# Stepwise computational redesign of a 63-residue minibinder for a putative restriction endonuclease domain

The target was a putative restriction endonuclease domain-containing protein from Actinomycetes.

Target sequence: MSTQVSAEQYASWPEERCAGVEIVDGVAVDRPSASKRHNRLARILANALDAAAGPDWNADTDFDVRLQDVPLTNRRPDVTVYRAETIDLTPTRPDHVLLVVEVVSPGSETTDRVVKVNQYAKAGIPFYWRVEQAVTGVPVIYTYVLDPATRAYRDGEMFTGAINAAAPFSVTVDLGTV

Starting binder sequence: MTPEEKLEVAEKLGASGKLSEGYYMYLANLFYRGKDNPESREEFLKAYDHAVRKYEERERRKQ

Predicted starting complex, target first:
Amino acid sequence: MSTQVSAEQYASWPEERCAGVEIVDGVAVDRPSASKRHNRLARILANALDAAAGPDWNADTDFDVRLQDVPLTNRRPDVTVYRAETIDLTPTRPDHVLLVVEVVSPGSETTDRVVKVNQYAKAGIPFYWRVEQAVTGVPVIYTYVLDPATRAYRDGEMFTGAINAAAPFSVTVDLGTV
Amino acid sequence: MTPEEKLEVAEKLGASGKLSEGYYMYLANLFYRGKDNPESREEFLKAYDHAVRKYEERERRKQ
Repeated sequence: MSTQVSAEQYASWPEERCAGVEIVDGVAVDRPSASKRHNRLARILANALDAAAGPDWNADTDFDVRLQDVPLTNRRPDVTVYRAETIDLTPTRPDHVLLVVEVVSPGSETTDRVVKVNQYAKAGIPFYWRVEQAVTGVPVIYTYVLDPATRAYRDGEMFTGAINAAAPFSVTVDLGTV
Repeated sequence: MTPEEKLEVAEKLGASGKLSEGYYMYLANLFYRGKDNPESREEFLKAYDHAVRKYEERERRKQ
């Protein structure tokens, strides 16, 4: 008998409850309140990624990505790049995802950073970007590229203040004024 | 054509710039997941067919 939140139980929740949490191995974890700077970064990144991705992909913010059904693991990344044809398919699953972007606040726990990186790699997300908000100065962006055979991330190019990435597709975005 | 042969075709398209690096990596990831997961294998086949159909349509329009 499980005391964990199942996918069936989660499906019965009102959206406002779902929006306030992530589920990790059946355990609901509150999502921290986002700052204006966090939300602005996510919006700018989503818009730039969506414009650059071409017709096969959409980039949108703040919706469920179902990494695992049993035990339930359900994340809400700040930005997700996904197969455009799946826009009405719920939940979003790793097989439809190209890139996940997480915008991380100063002072966030290091263990959360490690847990999320490992979860996305294990789920088979090909590209992962972690955007570190600065206390002072400009954001730093760490990128990760999955090795499909081992399901482990390799470090990609790191950016400071602006992204000029060639992968997963060519995209340029200035983050220096955020 | 086997899934392995399809991935080789996708790799060549990626290397020649006819398929984006991101799309190739997406296909490669689905291929490896598909070894243990029938749903991922089905998704690989669909995504591969989509990419090849689009490439073939572009080549026809150039003629």

All structures and all effects on binding reported here came from computational prediction; none was measured at the bench.

The predicted site combined a strand surface (Trp57, Arg83, Leu98, Phe127, Val145, Leu146, Arg151 and Arg154 of the target) with loops that included Asp56, Asp95, Gly124, Pro126, Pro148 and Pro168. The binder's second helix supplied most of the contacts. Gly22 paired with Pro168, backbone to backbone. Tyr23 and Tyr26 packed on Trp57 and Arg83, Met25 on Phe127 and Pro148, and Arg33 formed a salt bridge with Asp95. From the third helix, Ser40 hydrogen-bonded to Asp95, His50 hydrogen-bonded to Asp56, and Lys54 formed a salt bridge with Asp56.

Each step modified the template, meaning the design with the best predicted binding so far. Replacements were carried forward only when their set was predicted to improve on it.

## 1. Glu21Ile/Asp36Glu

The predicted effect of Glu21Ile/Asp36Glu on binding was to strengthen it, and both replacements entered the template. At the start of the second helix, residue 21 made only light contact with the target's Ala167 and Pro168; Ile21 also reached Ala166. Residue 36, near the helix's end, had no steady contact before or after. An apolar side chain probably suited this small, apolar patch better than a charged one, although the pair was not separated.

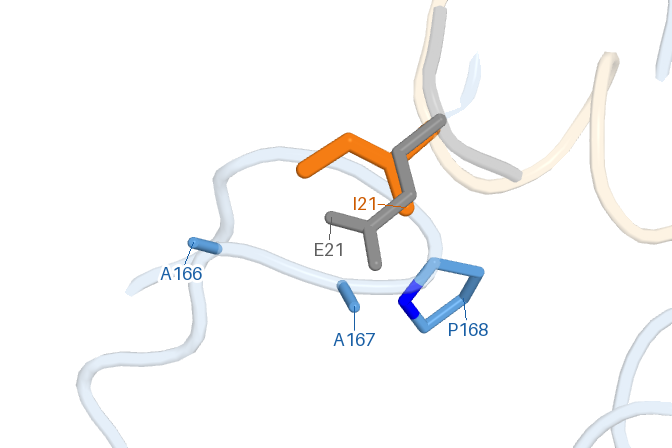
Close-up of Glu21Ile beside target residues Ala166, Ala167 and Pro168, with the old side chain gray, the new one orange and the target blue. Throughout, dashed lines are the polar contacts of just the one model drawn; the text follows the consensus of the predictions, so the two can differ.

## 2. Tyr26Gln/Asn29Ile

With Tyr26Gln/Asn29Ile in place, the binder was predicted to bind the target much worse. Tyr26, in the middle of the second helix, had packed on Trp57, Arg83, Asp95 and His96 and hydrogen-bonded to the backbone of Asp95. Gln26 kept only the Trp57 packing and bonded to the backbone of Val97 instead. Ile29 held the old contacts with Pro126 and Pro148 and added Leu146. The loss of aromatic surface at 26 was the likelier cost, though the two changes came together.

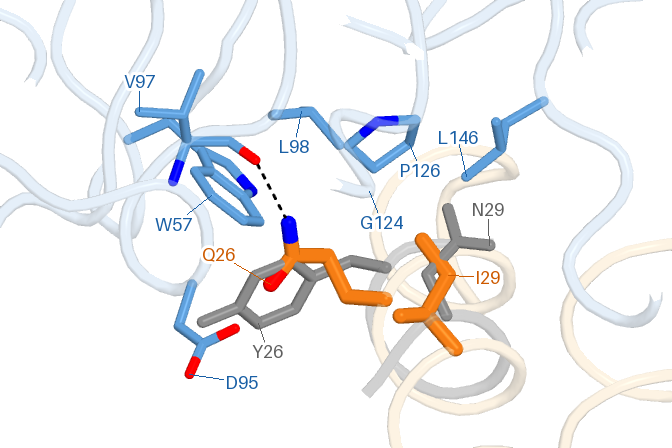
Close-up of Tyr26Gln and Asn29Ile among target residues Trp57, Asp95, Val97, Leu98, Gly124, Pro126 and Leu146.

## 3. Gly22Val/Asn29Leu

Between Gly22Val/Asn29Leu and the template, the predicted advantage in binding went to the template, by a wide margin. Gly22 had paired through its backbone with Pro168, and Asn29 had packed on Pro126 and Pro148. The model did not place the variant reliably, so its new contacts could not be read. Val22 may have been too bulky for a spot where glycine sat close to the target, but Leu29 could also have contributed.

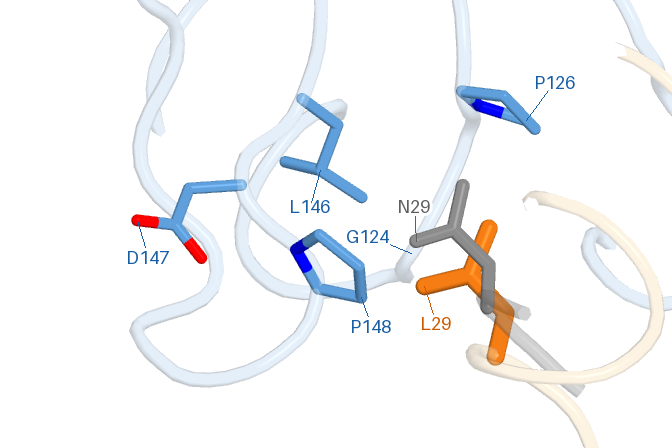
Close-up of Asn29Leu with target residues Gly124, Pro126, Leu146, Asp147 and Pro148.

## 4. Tyr23Gln/Tyr26His/Glu43Phe/Lys46Pro

The predicted effect of Tyr23Gln/Tyr26His/Glu43Phe/Lys46Pro on binding was to weaken it severely. In the template, Tyr23 packed on Asp56, Trp57 and Arg83 and hydrogen-bonded to Arg83, while Tyr26 covered the neighboring surface. Glu43, on the third helix, packed on His96 but lay near the like-charged Glu85; Lys46 had no steady contact. No trustworthy arrangement emerged for the variant. Proline commonly disrupts helices, so Lys46Pro may have done harm without touching the target, but four changes at once leave the cause open.

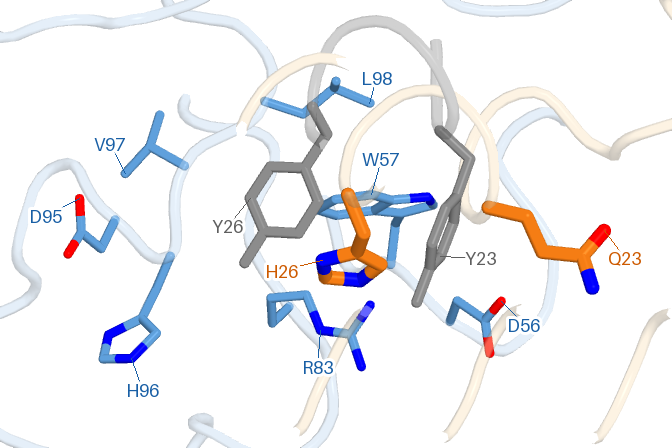
Tyr26His and Tyr23Gln, with the variant laid onto the earlier design's pose, near target residues Asp56, Trp57, Arg83, Asp95, His96, Val97 and Leu98.

## 5. Ile21Asn/His50Glu

With Ile21Asn/His50Glu in place, the binder was predicted to bind the target much worse. Asn21 kept slight contact with Ala167 and Pro168 but lost Ala166. On the third helix, His50 had hydrogen-bonded to Asp56; Glu50 lost that bond and came close to Glu85. Placing a negative charge beside the target's acidic residues was probably unfavorable, and the polar Asn21 may have added to the penalty.

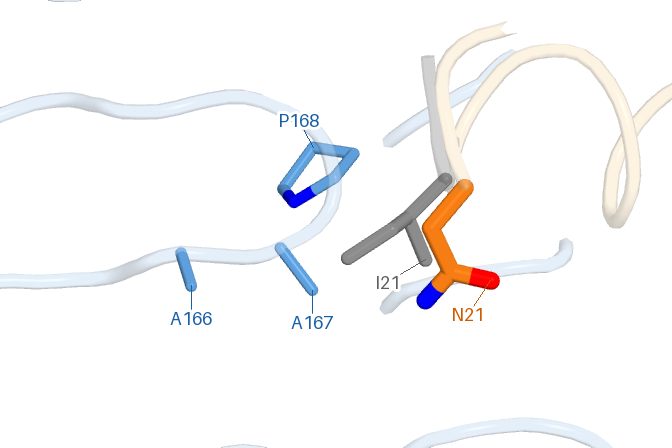
Close-up of Ile21Asn beside target residues Ala166, Ala167 and Pro168.

## 6. Ile21Lys/Arg33Lys/Glu39Leu/Ala47Arg

Between Ile21Lys/Arg33Lys/Glu39Leu/Ala47Arg and the template, the predicted advantage in binding lay heavily with the template. Ile21 had touched the alanine and proline patch. Arg33, late in the second helix, had bridged to Asp95 and hydrogen-bonded to the backbone of Ala123, despite lying close to Arg151. Glu39 and Ala47 had made only marginal contacts, with Asp95 and Arg83 respectively. The variant's placement was too uncertain to show which change mattered; a charged Lys21 on an apolar patch was one plausible problem.

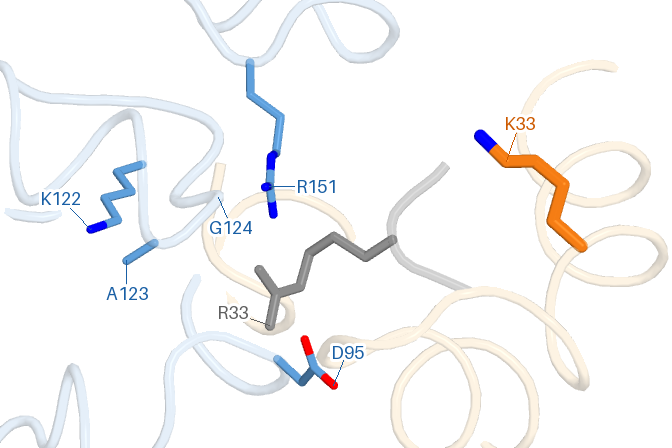
Arg33Lys, with the variant laid onto the earlier design's pose, near target residues Asp95, Lys122, Ala123, Gly124 and Arg151.

## 7. Gly22Phe/Tyr23Trp

The predicted effect of Gly22Phe/Tyr23Trp on binding was to weaken it greatly. Phe22 packed on Pro168 and Phe169 where Gly22 had made its backbone hydrogen bond. Trp23 retained the packing on Asp56, Trp57 and Arg83 but exchanged the hydrogen bond to Arg83 for one to Asp56. Elsewhere, Met25 and Ala28 lost Pro148, and Tyr26 lost His96. The added bulk probably shifted the helix, costing more than the new aromatic contacts returned.

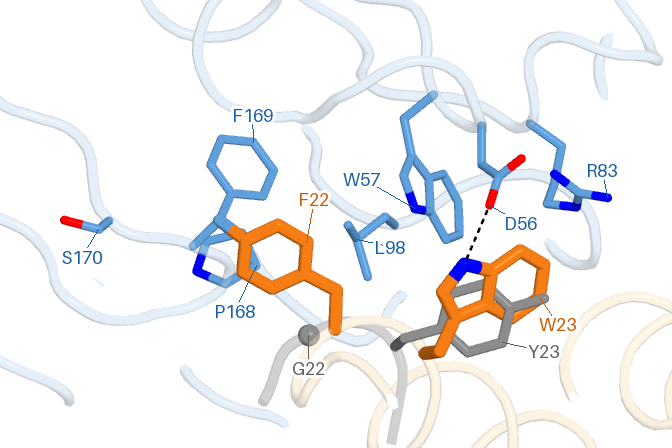
Close-up of Tyr23Trp and Gly22Phe with target residues Asp56, Trp57, Arg83, Leu98, Pro168, Phe169 and Ser170.

## 8. Tyr26Phe/Leu30Met/His50Gln/Lys54Tyr

With Tyr26Phe/Leu30Met/His50Gln/Lys54Tyr in place, the binder was predicted to bind the target much worse. Phe26 kept all of Tyr26's packing and added Val97, but lost the hydrogen bond to the backbone of Asp95. Met30 still packed on Asp95, and Gln50 bonded to both Asp56 and Arg83. Tyr54 gave up the salt bridge between Lys54 and Asp56, while Met25 and Ala28 lost Pro148. Losing the polar links at 26 and 54 may explain the drop, although the set does not show how much each counted.

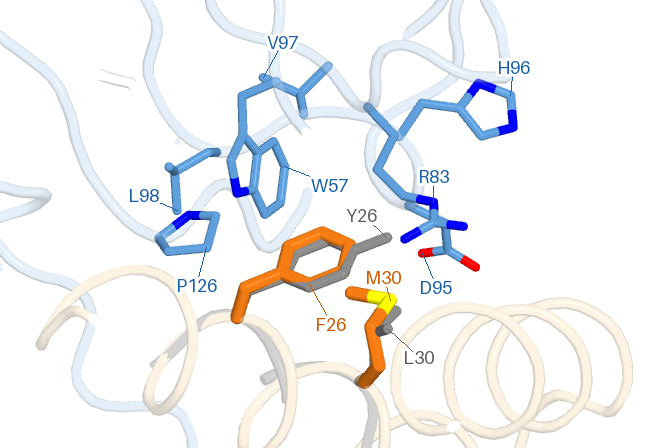
Close-up of Tyr26Phe and Leu30Met with target residues Trp57, Arg83, Asp95, His96, Val97, Leu98 and Pro126.

## 9. Tyr26Gly/Leu30Phe/Lys46Met/Lys54Glu

Between Tyr26Gly/Leu30Phe/Lys46Met/Lys54Glu and the template, the predicted advantage in binding fell to the template by a large margin. Gly26 removed the whole side chain that had covered Trp57, Arg83, Asp95 and His96. Leu30 had packed on Asp95, and Lys54 had paired with Asp56; Glu54 reversed that charge. The variant's contacts could not be established with confidence. Removing the tyrosine and opposing Asp56 with another acid were both likely penalties.

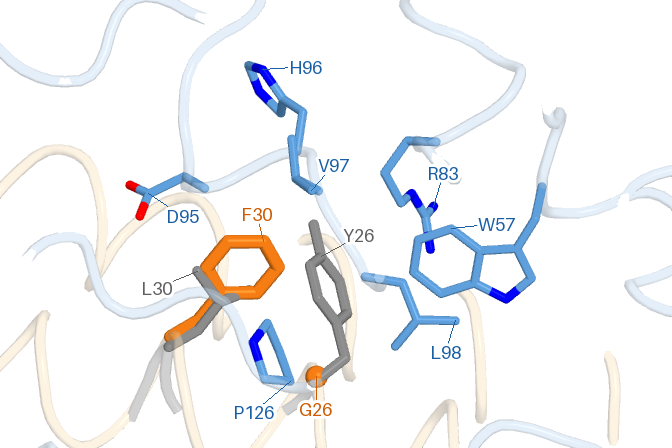
Tyr26Gly and Leu30Phe, with the variant laid onto the earlier design's pose, near target residues Trp57, Arg83, Asp95, His96, Val97, Leu98 and Pro126.

## 10. Gly22Asp/Glu39Asn

The predicted effect of Gly22Asp/Glu39Asn on binding was to weaken it sharply. The binder adopted a different pose, in which Asp22 packed on Val145 rather than Gly22 pairing with the backbone of Pro168. Asn39 lost the faint contact that Glu39 had made with Asp95. A charged side chain at 22 was probably incompatible with the original close approach, but the altered pose prevents a residue-by-residue account.

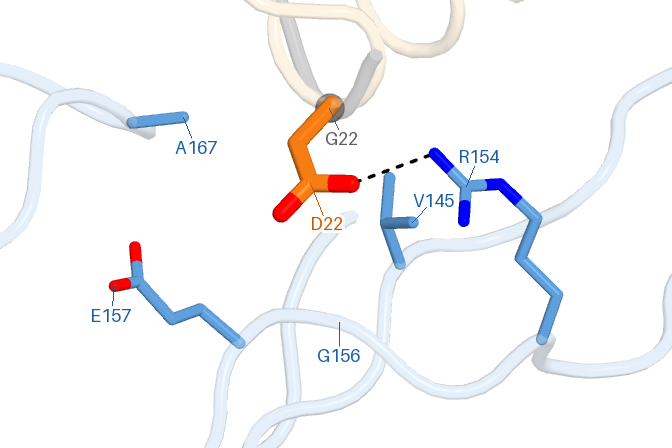
Close-up of Gly22Asp, with the old binder laid onto the new pose, near target residues Val145, Arg154, Gly156, Glu157 and Ala167.

## 11. Tyr26Leu/Glu43Lys

With Tyr26Leu/Glu43Lys in place, the binder was predicted to bind the target much worse. Leu26 was apolar but could not replace tyrosine's hydrogen bond to the backbone of Asp95 or its aromatic surface. Lys43 removed the like charge facing Glu85, yet no overall benefit followed. The prediction gave no dependable view of the new contacts, so the loss at 26 remains the likelier explanation rather than a demonstrated one.

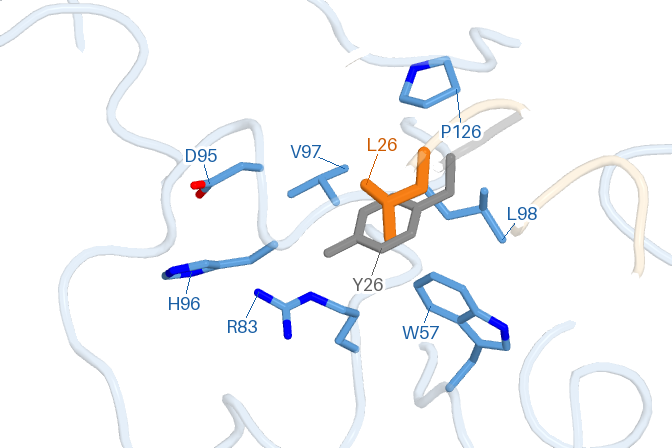
Close-up of Tyr26Leu with target residues Trp57, Arg83, Asp95, His96, Val97, Leu98 and Pro126.

## 12. Ser16Ala/Tyr23Asp

Between Ser16Ala/Tyr23Asp and the template, the predicted advantage in binding went to the variant, and both replacements were carried forward. Residue 16, on the first helix, had no steady contact in either form. Tyr23 had packed on Asp56, Trp57 and Arg83 and bonded to Arg83. Asp23 gave up those contacts for a hydrogen bond to Trp57, and it lay close to the like-charged Asp56. The contacts alone do not explain the gain.

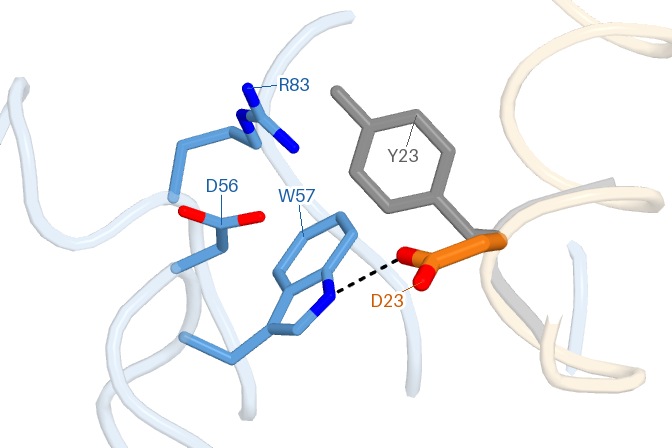
Close-up of Tyr23Asp with target residues Asp56, Trp57 and Arg83.

## 13. Arg33Lys/Lys46Glu

The predicted effect of Arg33Lys/Lys46Glu on binding was to leave it about the same, so the template was retained. Lys33 preserved both the salt bridge with Asp95 and the hydrogen bond to the backbone of Ala123. By this stage Lys46 formed a salt bridge with Glu85, which Glu46 lost. The positive charge at 33 appeared to be what mattered there, while the bridge from 46 seemed dispensable, unless one change offset the other.

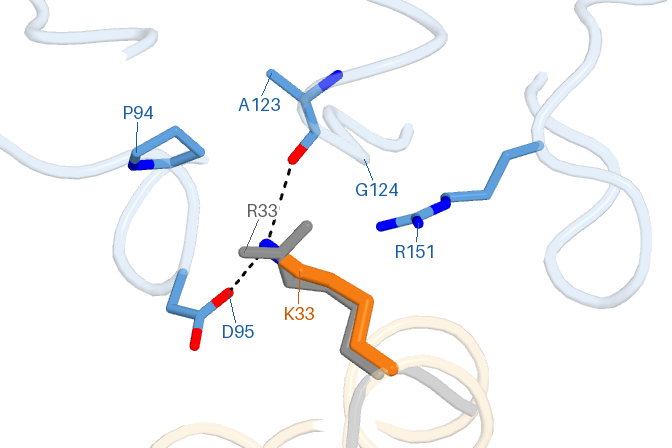
Close-up of Arg33Lys with target residues Pro94, Asp95, Ala123, Gly124 and Arg151.

## 14. Ile21Trp/Met25Tyr

With Ile21Trp/Met25Tyr in place, the binder was predicted to bind the target worse. Trp21 exchanged Ile21's packing on Ala166 and Ala167 for light contact spread over Phe127, Ala166, Ala167 and Pro168. Tyr25, one turn along the helix, kept Phe127 and Pro148, added Val145 and hydrogen-bonded to Arg154. Since Tyr25 only gained contacts, the large Trp21 was the more likely burden, though this pair could not prove it.

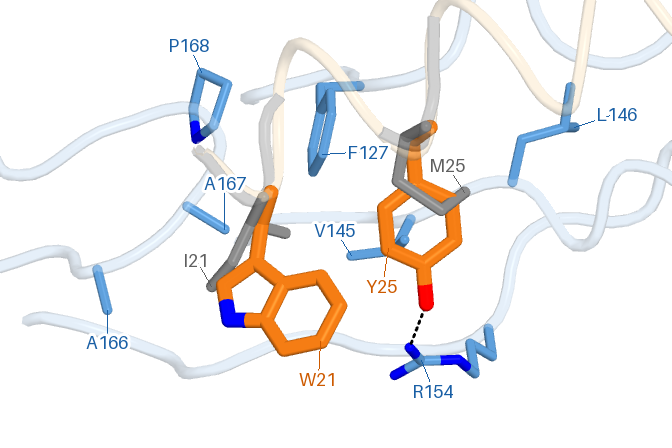
Close-up of Met25Tyr and Ile21Trp with target residues Phe127, Val145, Leu146, Arg154, Ala166, Ala167 and Pro168.

## 15. Glu11Asp/Met25Tyr/Asn29Thr/Val52Ile

Between Glu11Asp/Met25Tyr/Asn29Thr/Val52Ile and the template, the predicted advantage in binding went to the variant, and all four replacements were adopted. Tyr25 again packed on Phe127, Val145 and Pro148 and bonded to Arg154. Thr29 lost Asn29's hydrogen bond to the backbone of Gly124 but packed on Gly124, Pro126 and Leu146. Residues 11 and 52 made no steady contact. Tyrosine's mix of aromatic surface and polarity probably helped at 25, but the credit belongs to the set.

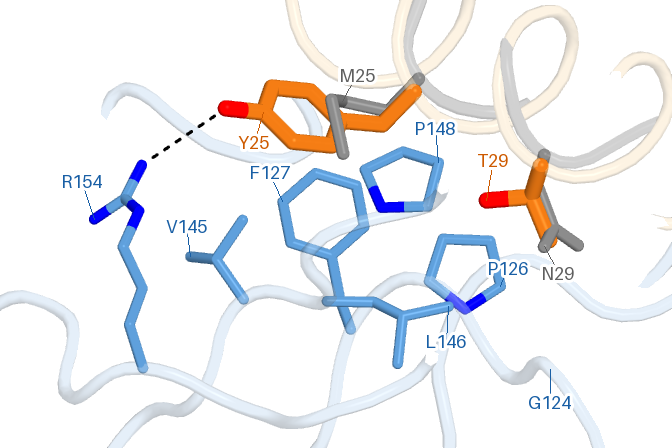
Close-up of Met25Tyr and Asn29Thr with target residues Gly124, Pro126, Phe127, Val145, Leu146, Pro148 and Arg154.

## 16. Ala28Val/Arg33Leu/Glu43Asp/Lys54Glu

The predicted effect of Ala28Val/Arg33Leu/Glu43Asp/Lys54Glu on binding was to weaken it. Val28 still packed on Pro148, but Tyr25 no longer did. Leu33 lost the salt bridge with Asp95 and the bond to the backbone of Ala123, packing on Gly124 and Arg151 instead. Asp43 lost His96 and came near Asp95; Glu54 lost the salt bridge with Asp56. Removing positive charge opposite two target acids was the most likely reason.

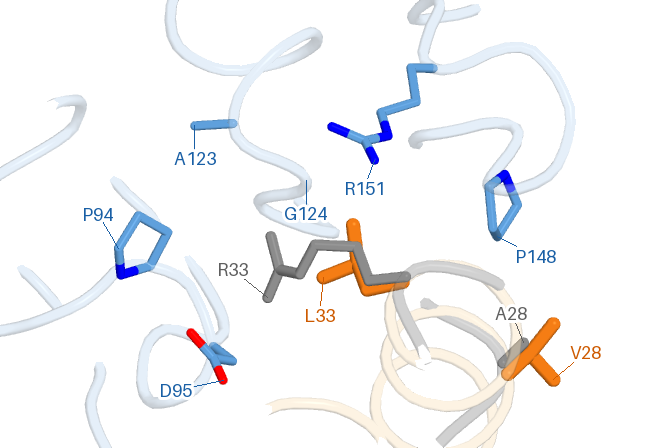
Close-up of Arg33Leu and Ala28Val with target residues Pro94, Asp95, Ala123, Gly124, Pro148 and Arg151.

## 17. Gly22Asn/Tyr25Arg

With Gly22Asn/Tyr25Arg in place, the binder was predicted to bind the target much worse. Gly22's backbone pairing with Pro168 and Tyr25's contacts with Phe127, Val145, Pro148 and Arg154 were both at stake. The variant could not be positioned confidently. Arg25 would have put a positive charge near the target's Arg154, a likely source of repulsion, but Asn22 may have been equally damaging.

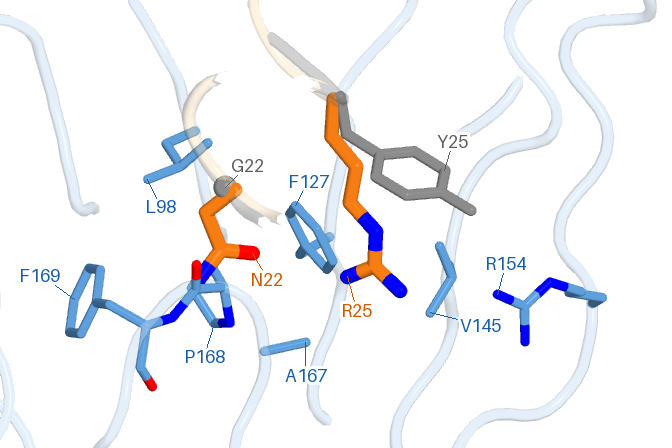
Tyr25Arg and Gly22Asn, with the variant laid onto the earlier design's pose, near target residues Leu98, Phe127, Val145, Arg154, Ala167, Pro168 and Phe169.

## 18. Gly22Ala/Thr29Ser

Between Gly22Ala/Thr29Ser and the template, predicted binding was about equal, and the template stood. Ala22 packed on Leu98, Pro168 and Phe169 in place of the backbone hydrogen bond. Ser29 bonded to the backbone of Gly124 but lost Thr29's packing. Ile21 lost Ala166, Tyr25 lost Pro148, and Asp23 exchanged its bond to Trp57 for proximity to Asp56. These gains and losses may have balanced, with both new side chains small enough to be accommodated.

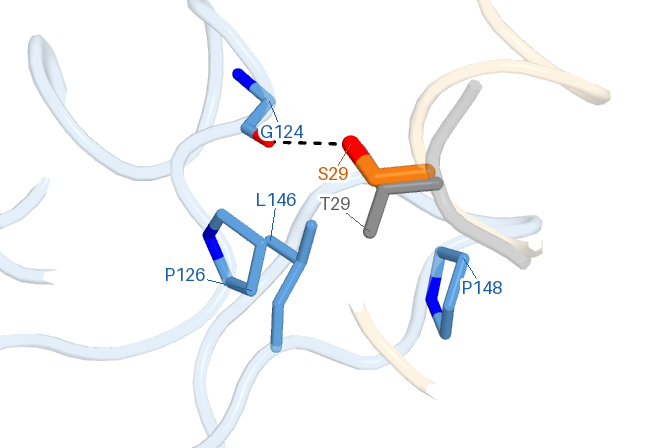
Close-up of Thr29Ser with target residues Gly124, Pro126, Leu146 and Pro148.

## Final design

The best design was the template established by Glu11Asp/Met25Tyr/Asn29Thr/Val52Ile. It also carried Ser16Ala, Glu21Ile, Tyr23Asp and Asp36Glu, and was predicted to bind far better than the starting binder.

Final binder sequence: MTPEEKLEVADKLGAAGKLSIGDYYYLATLFYRGKENPESREEFLKAYDHAIRKYEERERRKQ

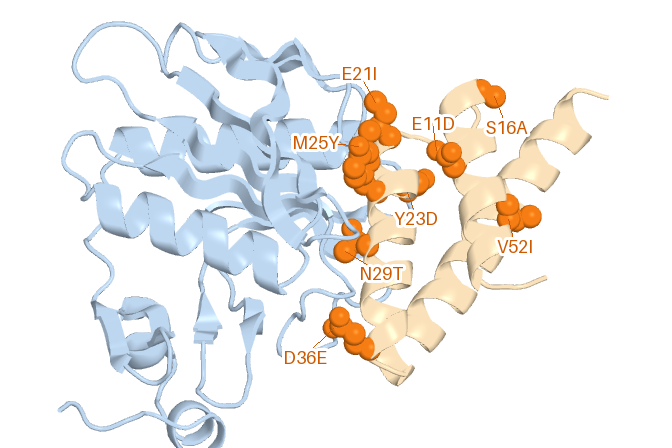
The whole final complex, with the target pale blue, the binder pale orange and the side chains that differ from the start shown as orange spheres.

## What this target wants from a binder

The predictions favored a second helix that combined close packing with a few well-placed polar groups. Position 26 gave the most consistent signal: Gln, His, Phe, Gly and Leu all appeared in much weaker sets, so Tyr, with its aromatic surface and its bond to the backbone of Asp95, was the choice to keep. Every one of those sets held other changes, however.

Position 22 called for a very small residue. Gly was retained and Ala appeared in a tie, whereas Val, Phe, Asp and Asn all accompanied large losses. Position 21 favored the apolar, mid-sized Ile against Ala166 and Ala167; sets with Asn, Lys or Trp fared worse. At 25, Tyr suited the surface formed by Phe127, Val145, Pro148 and Arg154. It appeared in one weaker set and one stronger one, while Arg occurred only in a much weaker set. Position 29 favored small Thr, with Ser in a tie and Ile and Leu in losing sets. Asp23 was favored over Tyr, for reasons the contacts left unclear.

Charge also mattered. Position 33 needed a positive side chain facing Asp95: Arg served, Lys could probably substitute, and Leu came with a loss. On the third helix, Lys54 and His50 were best kept opposite Asp56, since adding acids there coincided with weaker predicted binding. The main things to avoid were bulk at 22, lost aromatic surface at 26, and new negative charge at 50 or 54. Because nearly all of these changes were tested in combination, single replacements would be the clearest way to check each lesson.